Interviewer: The target is a bacterial cytoplasmic protein: MSGHRDPGLDTLLDLDGQMLFVDPEGGHWVKFIVTRVPASPEKPHGLDYSLTLHGPSGERLVGFDNAHPVGRGRRGEPMDHRHRLQTVKPYAYEDAATLLADFWQAVDAVLKERGAL

The starting nanobody, numbered sequentially along its chain, is: QVQLVESGGGLVQPGGSLRLSCAASGFTVSKALMTWVRQAPGKGPEWIADIIPDFSYNRDDSTKGRFTISRDNAKNTLYLQMTSLKPEDTALYYCTAQIPQEGPGKPTEIYRGPGTQVTVSS

This is the structural model for those sequences.
């Protein structure tokens, strides 16, 4: 069990399995998949997560996940990353509360760019 | 039965403050995604702010720093504290609730109240 406190972790784990609409017309939704896993160099926080925003056709518009290495990732390094449209970047996990805030901010930015808010 | 009833709107001068309330029944506010939305005449709905357990987010840049979403779990009530009001804030303000459904793949149910009018005179 990870011994480090992770603010917002209980909230993040409670979101597992949920899909929530995020625009007034119900055309966009977010999906949360979050489980505890043994801590490792690739997943030092002890989590397996995928937070995604989807558009009306089901297409992923935003994603924060740690399921796969991206780009020039190396074995033994954290696999956390984020997607915005077709761009992929490493993501520096700090805690669950920060992850939720960063995800929500990315969702909001994409929705504003698409005129959905 | 799920109900949402907004109150606290009215006529206010520019620079003034209001606190809107959204009294909820039929579910527990602290277990839902709660939002404030406004709609001005001739415009589409505008999603102002969200709150979920232990997390809130102001979506609308024009009200950021002026409007604060909060909740009182003992009263099962959602609030929107509005300050530095401007004529462009004139709108119908309503709350929504998305109540989690058990089971994978089930969409949430969305409920909304009738709204409370806020009018900021220039």
């Amino acid at each position: 069990m990870s011994g480090h406190r992770d603010p917002g972790l209980d909230t993040l784990l409670d979101l597992d399995g949920q899909m929530l609409f995020v625009d007034p017309e119900g055309g966009h939704w977010v999906k949360f998949i979050v489980t505890r896993v043994p801590a490792s160099p690739e997943k030092p926080h002890g989590l397996d997560y995928s937070l995604t925003l989807h558009g009306p056709s089901g297409e992923r518009l935003v994603g924060f996940d740690n399921a796969h290495p991206v780009g020039r990732g190396r074995r033994g390094e954290p696999m956390d990353h984020r997607h915005r449209l077709q761009t992929v970047k490493p993501y520096a996990y700090e805690d669950a509360a920060t992850l939720l805030a960063d995800f929500w901010q990315a969702v909001d930015a994409v929705l504003k760019e698409r005129g959905a808010l | 039965q799920v109900q949402l009833v907004e109150s606290g709107g009215g006529l206010v001068q520019p620079g003034g403050s209001l606190r809107l309330s959204c009294a909820a029944s039929g579910f527990t506010v602290s277990k839902a995604l709660m939002t404030w939305v406004r709609q001005a005449p001739g415009k589409g709905p505008e999603w102002i702010a969200d709150i979920i357990p232990d997390f809130s987010y102001n979506r609308d840049d024009s009200t950021k720093g002026r409007f604060t979403i909060s909740r009182d779990n003992a009263k099962n009530t959602l609030y929107l504290q509005m300050t530095s009001l401007k004529p462009e804030d004139t709108a119908l303000y309503y709350c929504t609730a998305q109540i989690p459904q058990e089971g994978p793949g089930k969409p949430t149910e969305i409920y909304r109240g009738p709204g409370t009018q806020v009018t900021v005179s220039s």

Designer: All structures and outcomes here come from comparing computed predictions, not from measurements.

Interviewer: Is the design with F55I, in the binder's CDR2, predicted to improve on the start?

Designer: No, it is roughly equal, so the start remains the current lead. The phenylalanine rests against L100, A101 and W104 on a target helix. Isoleucine loses W104 but keeps the other two, which suggests that a smaller hydrophobic side chain can cover this patch adequately.

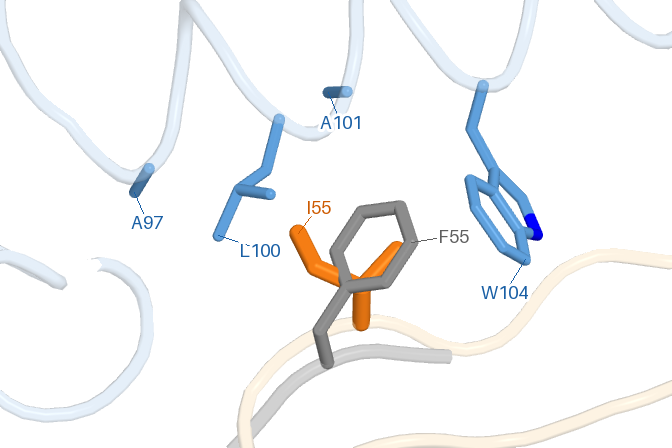
The F55I swap beside target A97, L100, A101 and W104, with the old side chain gray, the new one orange and target residues blue. These views use one predicted model apiece and draw its polar contacts as dashes; the text follows the consensus of the predictions, so the two can differ.

Interviewer: Would Y57K together with I110L disrupt binding?

Designer: Yes, predicted binding is weaker. Binder Y57 lies along target W104, Q105 and D108, while I110 in CDR3 touches target F21. With both swaps, the binder cannot be placed reliably. Lysine may be a poor substitute for a broad aromatic ring, but the two effects cannot be separated.

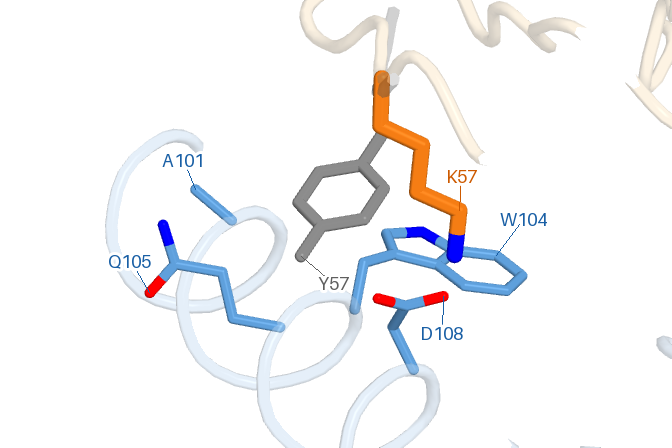
The Y57K swap with target A101, W104, Q105 and D108.

Interviewer: Would you expect R59M to bind less well than the current lead?

Designer: Yes, far weaker binding is expected. R59 in CDR2 hydrogen-bonds to the backbone of target V22 and leans on target V22 and L117, while its own backbone bonds to target K112. Methionine is also long but lacks arginine's charged, hydrogen-donating tip, which may be why no dependable binding arrangement emerges.

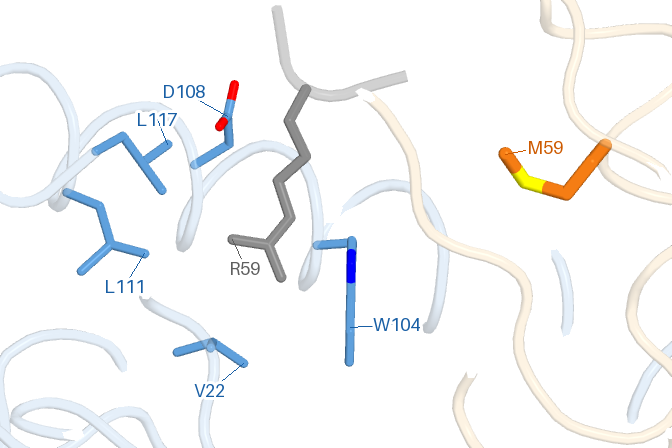
R59M overlaid on the earlier design's pose, with target V22, W104, D108, L111 and L117.

Interviewer: What is the prediction for complex formation with P100L in CDR3?

Designer: It is strongly favoured, and this design becomes the current lead. Proline touches only target Q18, whereas leucine also reaches target L15 and L20. The longer, branched side chain probably helps by burying these two hydrophobic residues.

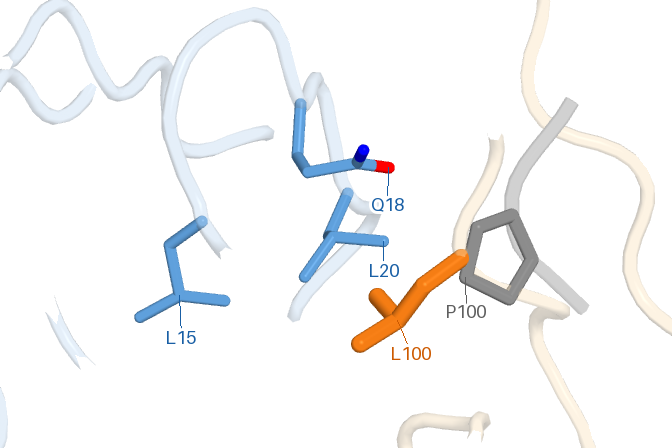
The P100L swap with target L15, Q18 and L20.

Interviewer: Gain, loss or no change from L100H at that same binder position?

Designer: A large predicted loss. Histidine keeps target Q18 but gives up L15 and L20, and the backbone of binder Q101 loses its hydrogen bond to target Q18. Both proline and the more polar histidine miss the target's leucine pair, supporting the idea that reaching it matters.

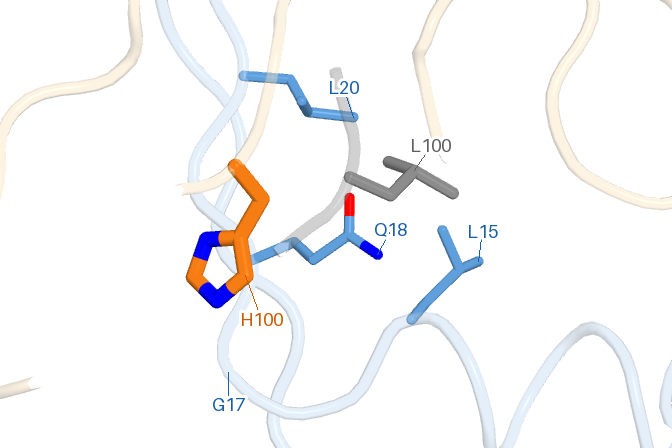
The L100H swap with target L15, G17, Q18 and L20.

Interviewer: Is Y57S with Q98Y predicted to improve on the current lead?

Designer: No, it is a big step backward. In the current lead, binder Y57 covers the target helix and hydrogen-bonds to its D108. Binder Q98, in CDR3, sits against target L20 and F21 and bonds to the F21 backbone. Serine may be too small, or tyrosine too bulky, but the new complex is too uncertain to interpret and neither swap can be blamed alone.

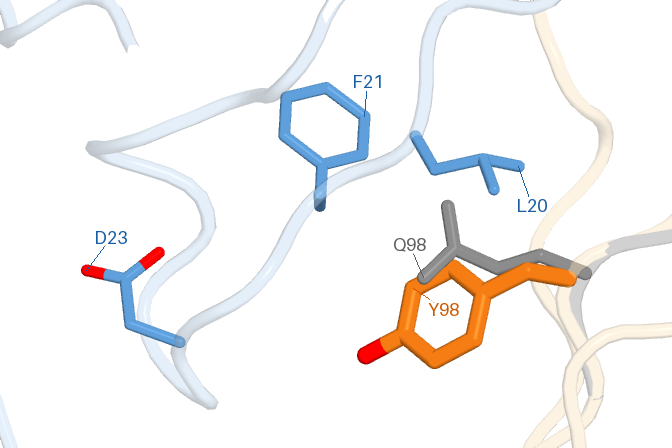
Q98Y overlaid on the earlier design's pose, with target L20, F21 and D23.

Interviewer: Would Q101P in CDR3 disrupt binding?

Designer: Yes, modelled binding weakens. The backbone hydrogen bond to target Q18 survives, and proline even adds packing against that residue, so the contacts do not explain the loss. Proline may restrict the loop unfavourably. The binder keeps Q101.

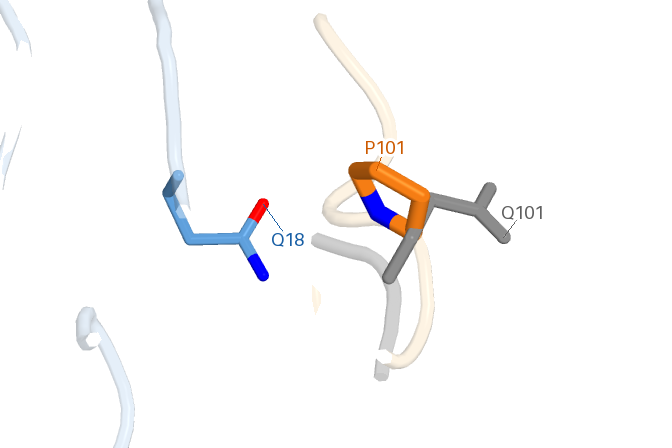
The Q101P swap beside target Q18.

Interviewer: Would you anticipate weaker binding from P53T plus K106L?

Designer: No, better binding is predicted, and both swaps enter the current lead. In CDR3, K106 only grazes target G17 and M19. Leucine settles against target M19, L20, F21 and W29, and neighbouring binder P107 now meets target L20 and F21.

In CDR2, T53 loses the backbone hydrogen bond that proline makes to target T11. Binder D54 also loses its bond to T11, and binder L100 parts from target L15. The new hydrophobic packing plausibly outweighs these losses, though neither swap is isolated.

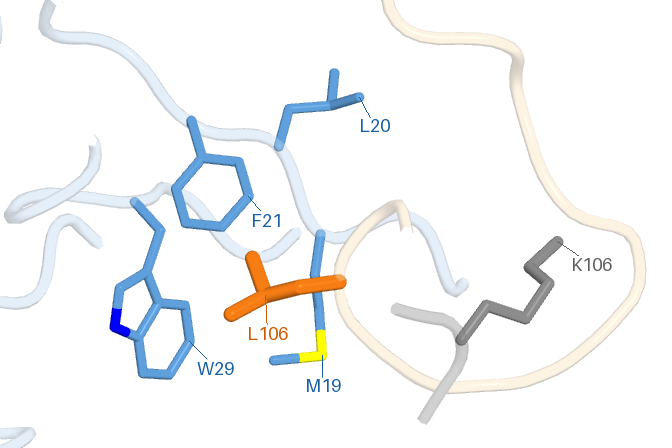
K106L with target M19, L20, F21 and W29, the old binder overlaid on the new pose.

Interviewer: How is Y57V predicted to affect complex formation?

Designer: It is disfavoured. Valine keeps target W104 but falls short of Q105 and D108. Nearby contacts shift too: binder D50 loses its hydrogen bond to target W104, and binder R59 leaves target V22 and rests on W104. Binder W47 gains target L117, apparently without compensating. Tyrosine's reach seems to help hold this region in place.

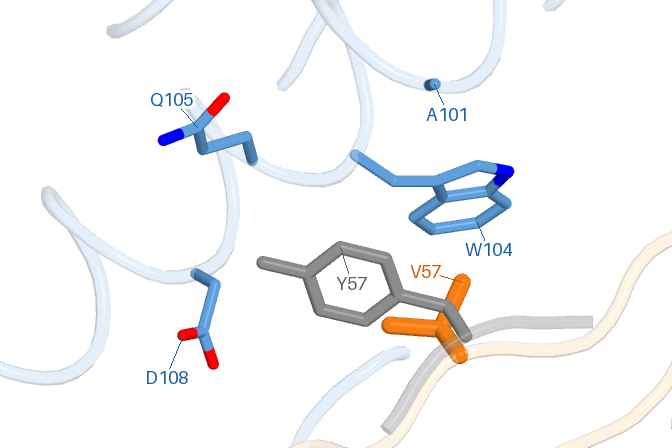
The Y57V swap with target A101, W104, Q105 and D108.

Interviewer: Gain, loss or no change from L33W with Y57I?

Designer: A large computed loss. In CDR1, tryptophan keeps leucine's contact with target L20 and adds W104, while I57, like valine, retains only target W104. Binder D50 loses its bond to W104, and binder R59 loses both its packing against target V22 and its backbone bond to target K112. Added bulk at one position and lost reach at the other may both contribute.

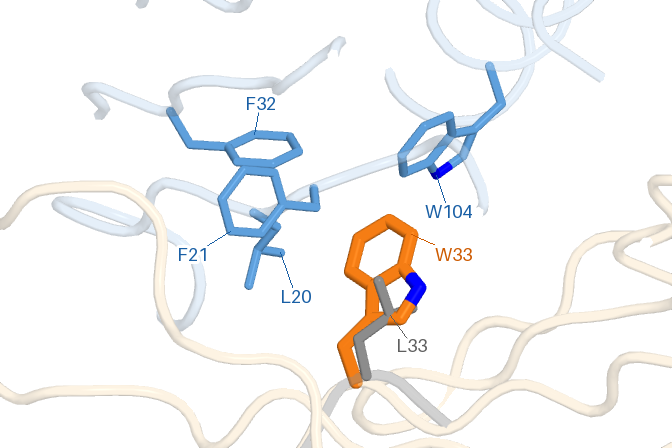
The L33W swap with target L20, F21, F32 and W104.

Interviewer: Does F55P come out ahead of the current lead?

Designer: No, it is a predicted step backward. Phenylalanine covers target L100, A101 and W104, whereas proline makes no consistent contact with the target. Binder D50 again loses its bond to W104. A salt bridge appears between binder K31 and target D14, but it seems not to repay leaving the hydrophobic patch uncovered.

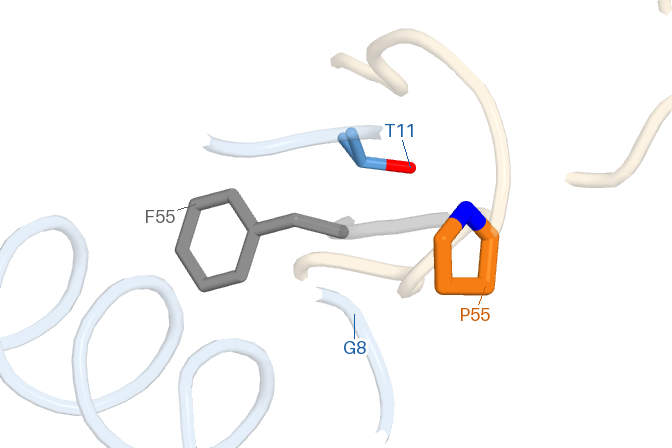
F55P with target G8 and T11, the old binder overlaid on the new pose.

Interviewer: Would T53G disrupt binding?

Designer: No, it enhances predicted binding, and this design becomes the current lead. Threonine and glycine both merely brush target T11, so the explanation probably lies with their neighbours. Binder D54 now hydrogen-bonds to T11 through both backbone and side chain, and binder L33 gains target W104, although binder I52 loses target L15. Glycine's flexibility may let CDR2 settle more comfortably.

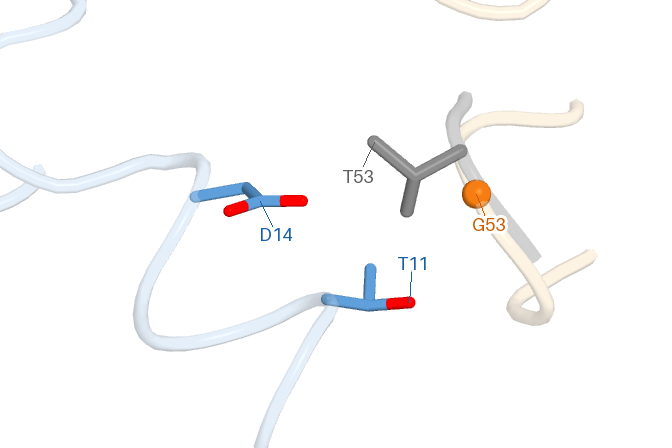
The T53G swap with target T11 and D14.

Interviewer: Should R59G bind less well than the current lead?

Designer: Yes, weaker binding is expected. Glycine retains the backbone bond to target K112, but arginine's bond to the target V22 backbone and its salt bridge with target D108 disappear. Binder D54 loses its side-chain bond to target T11, and binder L106 slips off target M19 and F21. New backbone bonds join binder G105 to target G17 and binder T108 to target M19, seemingly too little to compensate. The contacts do not show why methionine costs more, though that swap is in a different background.

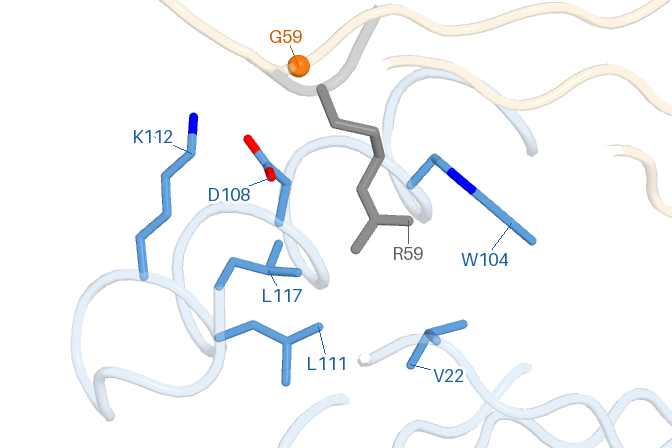
The R59G swap with target V22, W104, D108, K112 and L117.

Interviewer: What do you predict for complex formation with I110Y?

Designer: It is essentially unaffected, and the current lead keeps I110. Isoleucine touches target F21, while tyrosine finds no lasting partner. That contact looks dispensable here, perhaps because binder W47, Q98, L106 and P107 already surround F21.

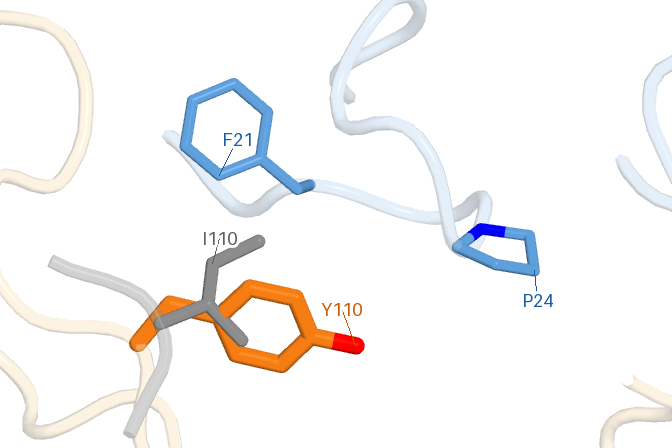
The I110Y swap with target F21 and P24.

Interviewer: Gain, loss or no change from R59S with Q98V?

Designer: A large predicted loss, with no trustworthy placement of the binder. Serine is probably too short to link target V22 and D108 as arginine does. Valine cannot reproduce glutamine's side-chain hydrogen bond to the target F21 backbone. Two polar anchors seem to go together, and the share of each is unknown.

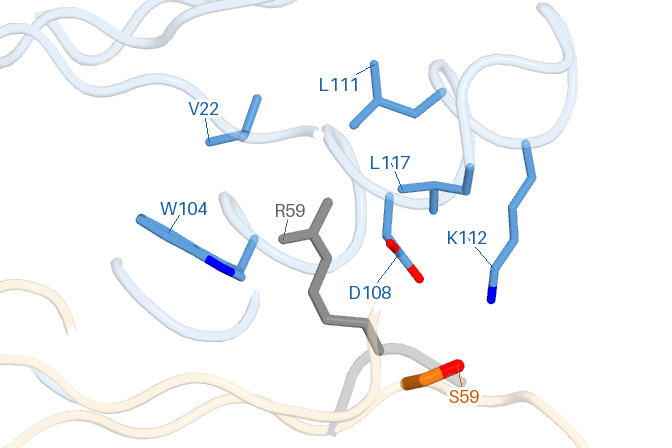
R59S overlaid on the earlier design's pose, with target V22, W104, D108, K112 and L117.

Interviewer: Is F55D predicted to be an improvement on the current lead?

Designer: No, it is a major step backward, and the binder's position becomes uncertain. Aspartate would bring a charge to target L100, A101 and W104, where phenylalanine offers a nonpolar face. Stripping water from that charge is probably costly, which fits with hydrophobic isoleucine being tolerated.

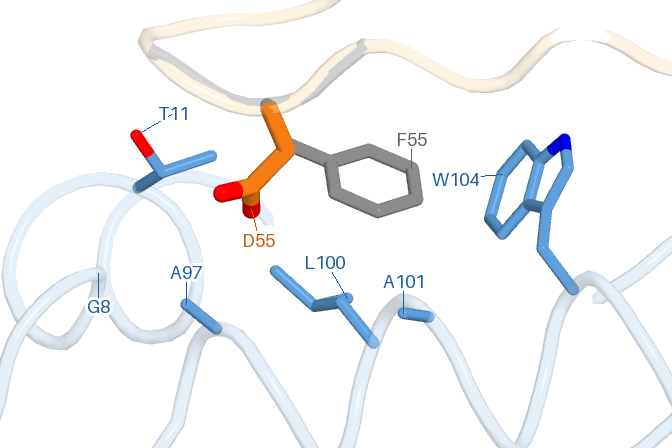
F55D overlaid on the earlier design's pose, with target T11, A97, L100, A101 and W104.

Interviewer: Which design ranks best overall?

Designer: The one carrying P53G, P100L and K106L relative to the start. It ranks far above the start, and its interface is confidently predicted. Its sequence is: QVQLVESGGGLVQPGGSLRLSCAASGFTVSKALMTWVRQAPGKGPEWIADIIGDFSYNRDDSTKGRFTISRDNAKNTLYLQMTSLKPEDTALYYCTAQILQEGPGLPTEIYRGPGTQVTVSS

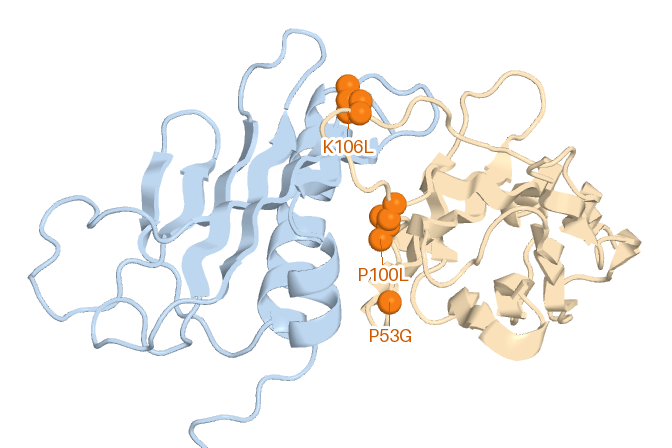
The whole final complex, with the target pale blue, the binder pale orange and side chains that differ from the start as orange spheres.

Interviewer: What does this target want from a binder?

Designer: The predictions favour hydrophobic cover on two surfaces. On the target's strands, that means leucine at binder position 100, against target Q18 and L20, and probably leucine at 106, against target M19, F21 and W29. On the helix around target W104, it means phenylalanine or isoleucine at binder position 55 and tyrosine's long ring at 57.

They also favour keeping the polar anchors, especially binder R59, which links target V22 and D108. Binder Q98 looks worth keeping, though it changes only in paired swaps, and binder D50's bond to target W104 vanishes in several poorer designs. Glycine suits binder position 53, apparently by helping D54 reach target T11, while position 110 has some latitude.

The binder swaps to avoid, by these predictions, are aspartate or proline at 55, a short side chain at 57, replacing arginine at 59, histidine at 100 and proline at 101.